# Design review: a minibinder against Paenibacillus phosphoglycolate phosphatase

The target is phosphoglycolate phosphatase from Paenibacillus.

Target sequence: MPVKGIIFDMDNTLLQSRIDFAAMKRHIYEHLTDLRLLGADFPLHEHTSATMIEHAREAGLTETGYTEVMGIAAQHELRGMEGAGLEPGARELLETLRGTYTLAVVTNNSCIAAVKALQLTGIEDRFGLIAGREQMTALKPSPSGFLHVLEQFPHIRREEWISVGDSWIDGKGSIGAGLAFISYKTGMDVMRSKGVEPAGRIDALEELTAWLAAWEDLR

Starting binder sequence: MSEEIKRKIEEVVRSVYERSGGRMTELQAKMLGVSLSMYVLHYVSAGLSEEEAFQYAKSALKRVAQ

Structure prediction before any mutation:
Amino acid sequence: MPVKGIIFDMDNTLLQSRIDFAAMKRHIYEHLTDLRLLGADFPLHEHTSATMIEHAREAGLTETGYTEVMGIAAQHELRGMEGAGLEPGARELLETLRGTYTLAVVTNNSCIAAVKALQLTGIEDRFGLIAGREQMTALKPSPSGFLHVLEQFPHIRREEWISVGDSWIDGKGSIGAGLAFISYKTGMDVMRSKGVEPAGRIDALEELTAWLAAWEDLR
Amino acid sequence: MSEEIKRKIEEVVRSVYERSGGRMTELQAKMLGVSLSMYVLHYVSAGLSEEEAFQYAKSALKRVAQ
């Protein structure tokens, strides 16, 4: 099947993120602990913010509590959005892809933060859709954000999409939605340790064009 | 944040929710409201009026699917 759509992660895939993810995770951890939703021996180092939040939801985090947590995430995103830069090769890649592929973003950030960060770096208008956490029923590694994109472009079949991201949560989410996943920079062994099997790996964004050509020759 | 702007945020969120045709949950709508509120407060602290901050934050929603 030819590729017709490409879904990108934003932070550390298209943008050099300035979000202090460690501080955000610790702040959310403290909040959830104050709510008595994490056990005394909760293994913080084994979790992303997303997996910790999902654990708390299973433990009884209310909808009000969930929106409070997302307010904390938004504070950190707002601080990190200033000074964000483009990943090397991002502008050139997106220019090469425009007109040929439908391009979308799926990010665990607030959709408002995502749109503004992409505007500030000058690439917002390259995307037909920018999906943030408000378009998800659950954060990545849930596939819900990827499924949202597929619903918005019903003329593109599931197998005609690929996704590109640096984190296993991108891979798990996109594969769970039935998409082929391309790892950006992260090693295959690291991905496999999280139960993710990428269709390929690129170490620089400009390599994606060659990967697409090779992929379509095999189909 | 003034009651007028809070009401405007609620109206925008309700409009997006209703246009979703059932695809957006109430929780997703609440999250959108939190995001708009945080962005309005951010831009007011940066020197915009509340109305300017609201319109600037709202403009991002053009990219949110129906």

All structures and binding outcomes here come from computed models of the complex, not from measurement.

## 1. Arg23Phe

Swapping the binder's loop residue Arg23 for phenylalanine leaves predicted binding essentially unchanged. The arginine only grazes target Glu151 and Gln152, whereas the ring rests against Glu151. The binder's terminal Gln66 also picks up contacts with target Gln152 and Phe153. These peripheral additions bring no clear benefit, so the starting design remains the template, the best design so far and the base for the next swap.

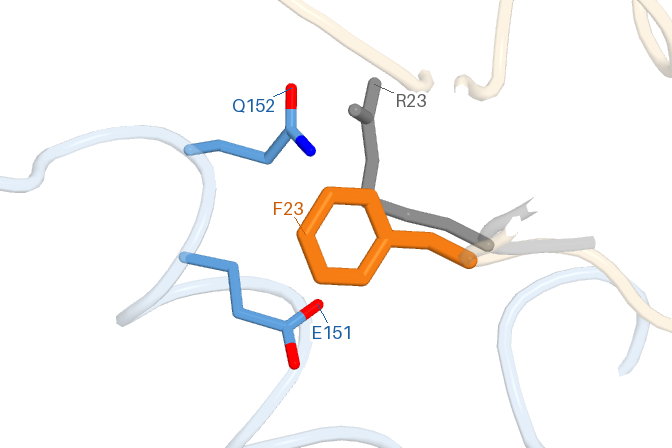
Arg23Phe beside target Glu151 and Gln152, with the old side chain in gray, the new one in orange and target residues in blue. Here and below, any dashes link polar atoms that lie close in one sampled model; the text follows the consensus of the predictions, so the two can differ.

## 2. Leu27Glu

Leu27Glu, in the binder's second helix, is predicted to be strongly deleterious. Leucine lies against target Glu63 and Tyr66, and with glutamate the model finds no reliable placement for the binder. The likely cause is that the swap removes a nonpolar partner for the tyrosine ring while bringing a negative charge close to another. The template keeps Leu27.

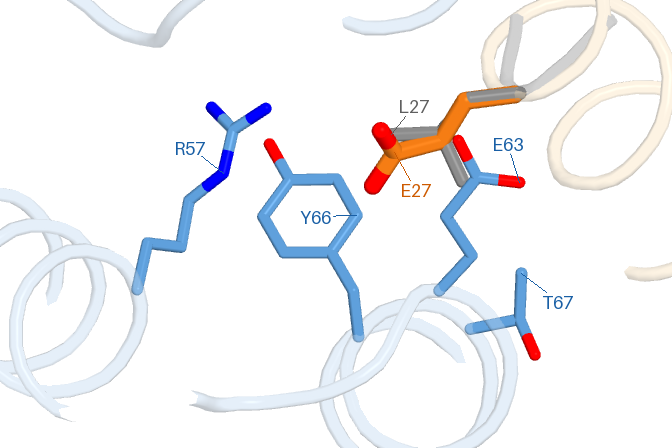
Leu27Glu laid onto the template's pose, with target Arg57, Glu63, Tyr66 and Thr67.

## 3. Tyr39Phe

With Tyr39Phe in helix 2, the design is predicted to bind much more tightly, and it becomes the template. Tyrosine touches target Leu78, Met81, Ile112, Ala113 and Lys116, and phenylalanine retains Leu78, Ile112 and Lys116. Some contacts disappear elsewhere too, including the hydrogen bond from binder Ser35 to target Ser110, so added contact cannot explain the gain. One inference is that this largely nonpolar patch suits an aromatic ring but poorly repays the cost of stripping water from a hydroxyl.

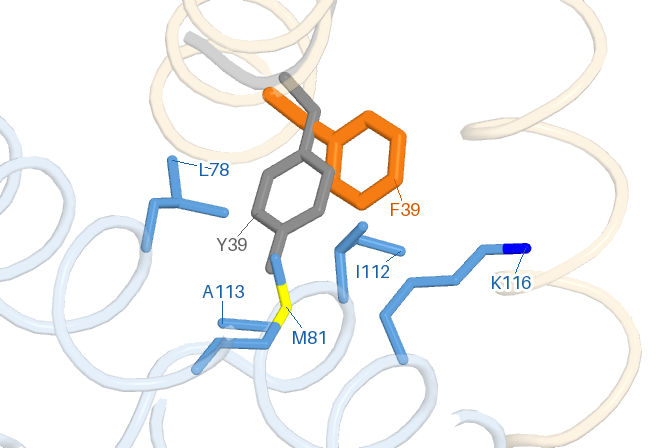
Tyr39Phe among target Leu78, Met81, Ile112, Ala113 and Lys116.

## 4. Val64Leu

The calculation strongly disfavors Val64Leu, near the end of helix 3, and the swap is dropped. Valine nestles against target Cys111 and Ile130, while the leucine design has no trustworthy bound arrangement. Both residues are hydrophobic, which points to shape: leucine is longer and branches farther from the backbone, and may not fit the available space.

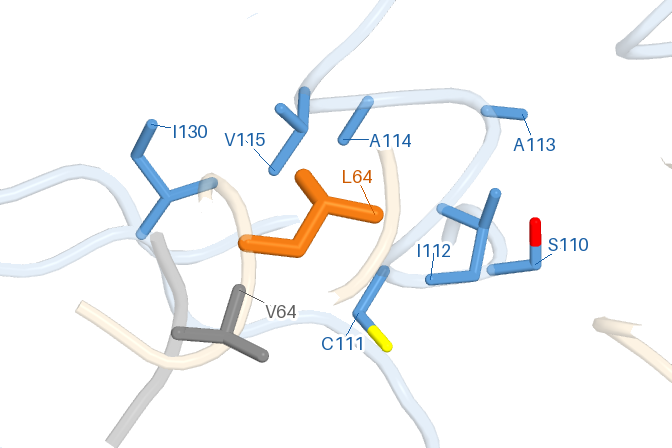
Val64Leu overlaid on the template's pose, near target Cys111, Ile112, Val115 and Ile130.

## 5. Gln28Met

Predicted binding is sharply reduced by Gln28Met in helix 2. Glutamine sits against target Glu134 and hydrogen-bonds to the backbone of target Met136. Methionine has similar reach but lacks the amide, and its complex cannot be modelled with confidence. That backbone bond plausibly helps locate the helix, and Gln28 stays.

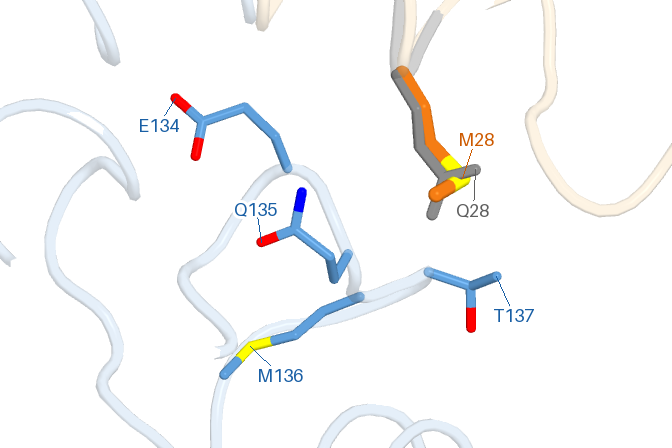
Gln28Met placed on the template's pose, beside target Glu134, Gln135, Met136 and Thr137.

## 6. Met31Ile

Met31Ile, also in helix 2, is expected to help and is carried forward. In the template, methionine contacts target Tyr66, Arg133 and Glu134. Isoleucine keeps Tyr66 and Glu134 and exchanges Arg133 for Thr67 and Met70, while binder Ser35 regains its hydrogen bond to target Ser110. A compact, less flexible hydrophobic side chain may seat better against this target helix.

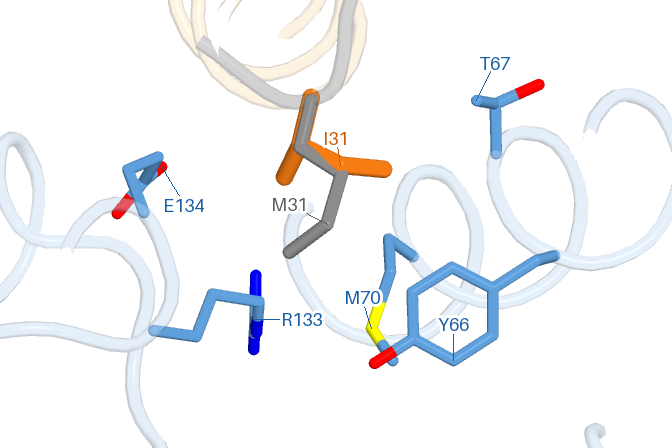
Met31Ile with target Tyr66, Thr67, Met70, Arg133 and Glu134.

## 7. Val64Met

The Val64Met design is predicted to bind far more weakly than the template. Valine's partner here is target Cys111, and methionine leaves the binder's position too uncertain to assign new contacts. Since a flexible, unbranched chain is rejected just as leucine is, extra length seems a likely problem. Valine is retained.

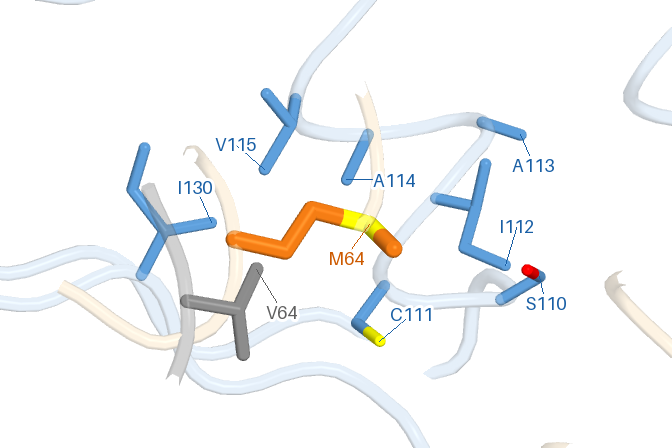
Val64Met superposed on the template's pose, near target Cys111, Ile112, Val115 and Ile130.

## 8. Leu48Ala

Leu48Ala, in a binder loop, improves predicted binding and joins the template. Neither side chain makes a persistent contact with the target, so the differences appear elsewhere. Binder His42 gains a hydrogen bond to target Glu82, binder Ser35 and Ala60 come against target Ile112, and Ala60 leaves target Lys116. Trimming the loop residue may let helices 2 and 3 settle differently, though the contacts do not establish how.

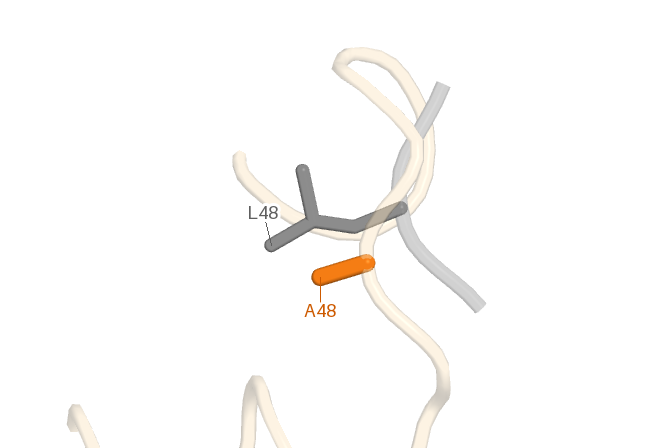
Leu48Ala, with no target residue close enough to be drawn.

## 9. Ala60Val

In helix 3, Ala60Val is predicted to be neutral. Both residues touch target Ile112 and Val115. Binder Arg63 gains contact with target Ile130, while binder Gln28 and Ser35 lose their packing against target Met136 and Ile112, respectively. The site apparently has room for a slightly larger nonpolar group without rewarding it, and the template keeps alanine.

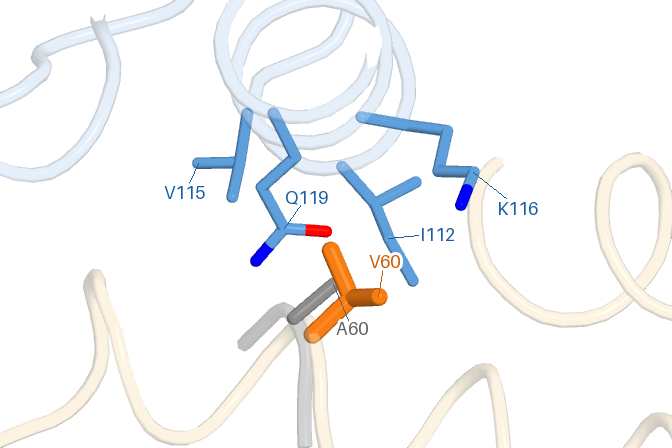
Ala60Val facing target Ile112, Val115, Lys116 and Gln119.

## 10. Arg63Tyr

Predicted binding is about the same after Arg63Tyr in helix 3, so the swap is not adopted. Arginine lies along target Val115 and Glu124, forms a salt bridge with Glu124, and hydrogen-bonds to the backbones of Glu124 and Phe127. Tyrosine preserves the packing, extends it to target Leu129 and Ile130, and hydrogen-bonds to Glu124, while its own backbone bonds to target Gln135.

Among the other shifts, binder Lys62 forms a salt bridge with target Glu124, and binder His42 loses its bond to target Glu82. One network of polar and nonpolar contacts appears to substitute for another.

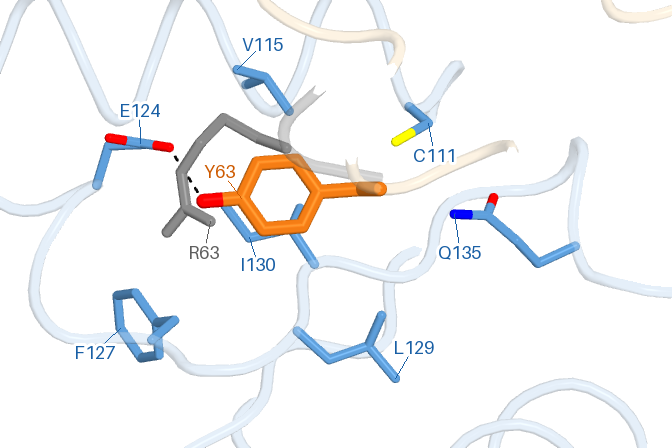
Arg63Tyr with target Val115, Glu124, Phe127, Leu129, Ile130 and Gln135.

## 11. His42Trp

His42Trp in helix 2 is expected to hurt. Histidine leans on target Leu78 and hydrogen-bonds to Glu82. Tryptophan keeps Leu78 and reaches target Arg79, but the hydrogen bond goes, as does the contact of binder Ser35 with target Ile112. The larger ring probably fits less well and does not make up for the polar interaction. His42 stays.

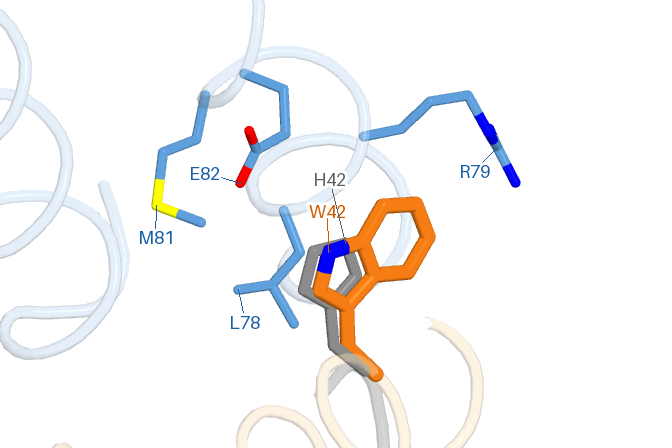
His42Trp beside target Leu78, Arg79, Met81 and Glu82.

## 12. Phe39Lys

Phe39Lys greatly reduces predicted binding and is set aside. The template's ring rests on target Leu78 and Ile112, whereas lysine yields no dependable model of the complex. A positive charge would be poorly accommodated between these hydrophobic residues, especially with target Lys116 nearby. This agrees with the tyrosine comparison: the least polar of the three side chains fares best.

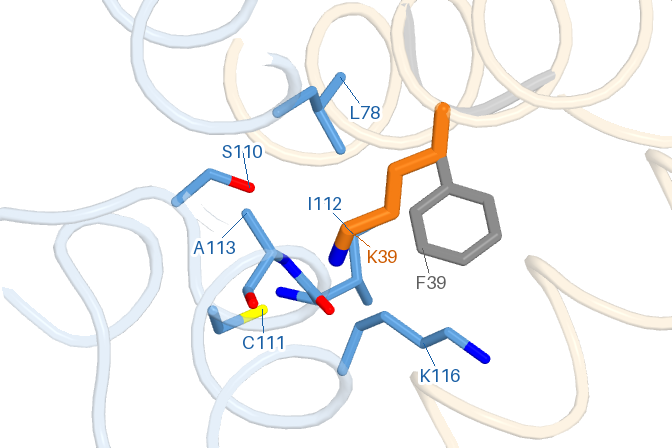
Phe39Lys laid onto the template's pose, among target Leu78, Ile112, Ala113 and Lys116.

## 13. His42Arg

His42Arg is heavily disfavored by the calculation, and the template is unchanged. Arginine might seem a natural partner for target Glu82, but the binder is modelled in a different pose. In place of histidine's contacts with target Leu78 and Glu82, arginine bonds to the backbone of target Arg201 and forms a salt bridge with Glu207. Together with the tryptophan result, this suggests that the original site prefers a compact side chain. A new salt bridge means little if the whole binder moves to make it.

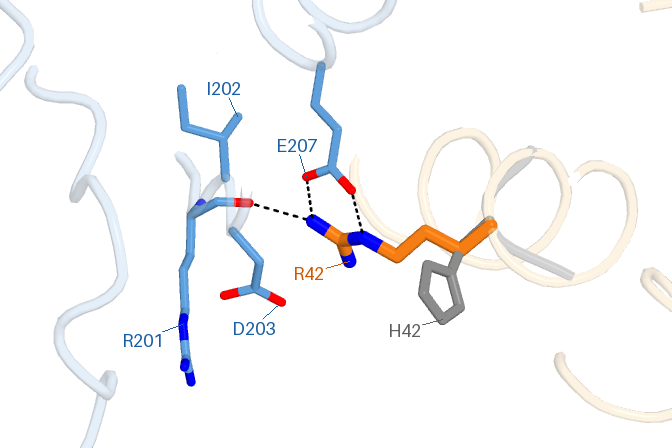
His42Arg with the template laid onto the new pose, near target Arg201, Ile202, Asp203 and Glu207.

## 14. Val64Arg

Val64Arg is predicted to be severely deleterious, so valine is kept. The template's contact with target Cys111 gives way to a complex too uncertain to interpret. Arginine adds charge as well as bulk, but the uncharged leucine and methionine also fare badly, making limited space the simplest explanation for all three.

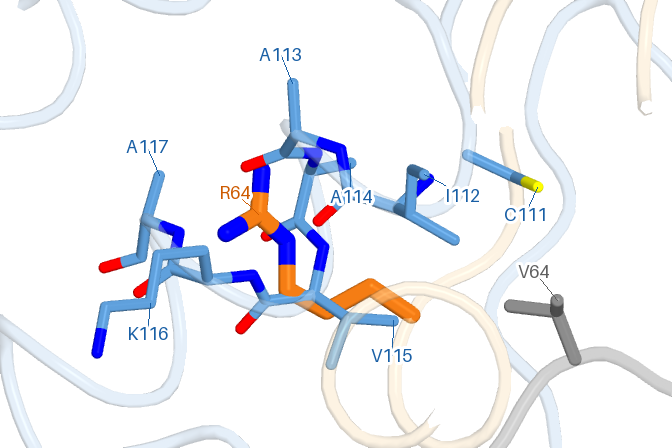
Val64Arg overlaid on the template's pose, near target Cys111, Ile112, Val115 and Lys116.

## 15. Arg63Leu

With Arg63Leu, the design is predicted to bind much more weakly. Leucine still touches target Val115 and Glu124 and adds Ile130, but it cannot make arginine's salt bridge or its hydrogen bonds to the target backbone. New contacts from binder Ala65 to target Leu129 and His148 do not compensate. Because tyrosine is tolerated, the position seems to need reach and a polar tip for target Glu124, with positive charge optional. Arg63 remains.

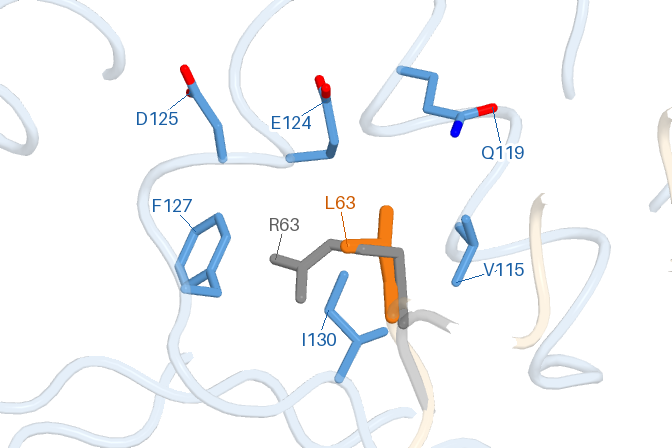
Arg63Leu with target Val115, Gln119, Glu124, Asp125, Phe127 and Ile130.

## 16. Leu61Ala

The calculation favors Leu61Ala in helix 3, and this design becomes the template. Leucine presses on target Ile112, which alanine only brushes. Binder Leu32 now reaches Ile112, and binder Arg63 gains target Ile130. Arg63 gives up its packing on target Glu124 but keeps the salt bridge, and binder Ile31 loses target Glu134. Removing bulk may let neighboring side chains close around target Ile112, although these mixed changes do not settle the cause.

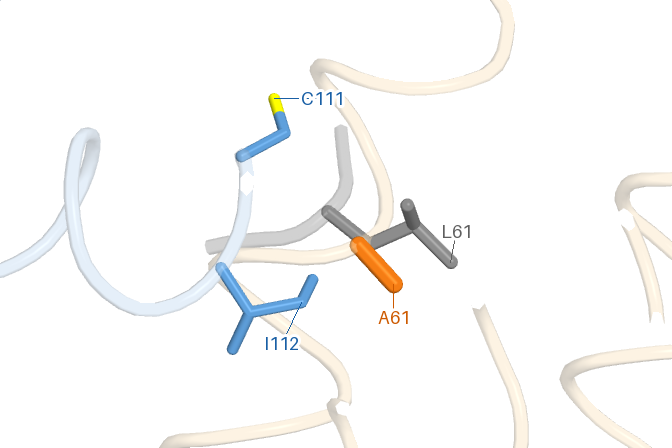
Leu61Ala next to target Cys111 and Ile112.

## What the target wants from a binder

The best design of the series carries Met31Ile, Tyr39Phe, Leu48Ala and Leu61Ala. Its predicted binding is greatly improved over the start, and its interface is modelled with confidence.

Final binder sequence: MSEEIKRKIEEVVRSVYERSGGRMTELQAKILGVSLSMFVLHYVSAGASEEEAFQYAKSAAKRVAQ

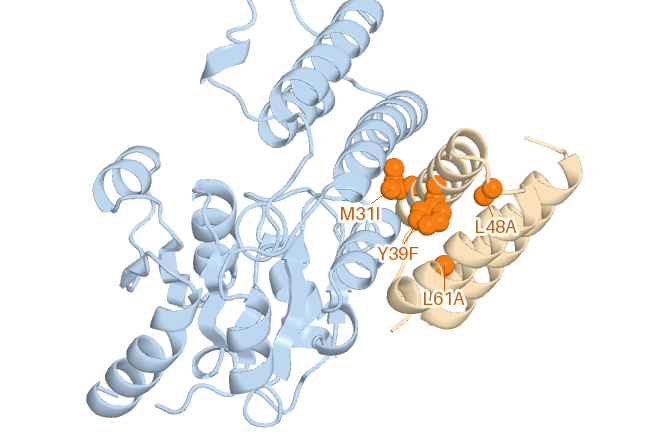
The whole final complex, with the target in pale blue, the binder in pale orange and side chains that differ from the start as orange spheres.

The predictions favor a hydrophobic center built from binder helices 2 and 3. Binder Leu32, Leu36, Phe39 and Ala60 gather around target Ile112, with a plain aromatic ring preferred at 39 and either alanine or valine accepted at 60. Binder Leu27 and Ile31 provide nonpolar cover for target Tyr66, and the small Val64 suits the site at target Cys111. Alanine is favored over leucine at binder positions 48 and 61, probably through indirect effects.

Around this center, the models favor specific polar partners: binder Gln28 for the backbone of target Met136, the compact His42 for target Glu82, and arginine or tyrosine at 63 for target Glu124. Binder Ser35 hydrogen-bonds to target Ser110 and Glu134, and binder Met38 and Tyr43 add packing, but these positions, like 32 and 36, are untested.

The predictions argue against glutamate at binder position 27, a hydroxyl or positive charge at 39, bulkier residues at 42, longer side chains than valine at 64, and purely nonpolar replacements at 28 or 63.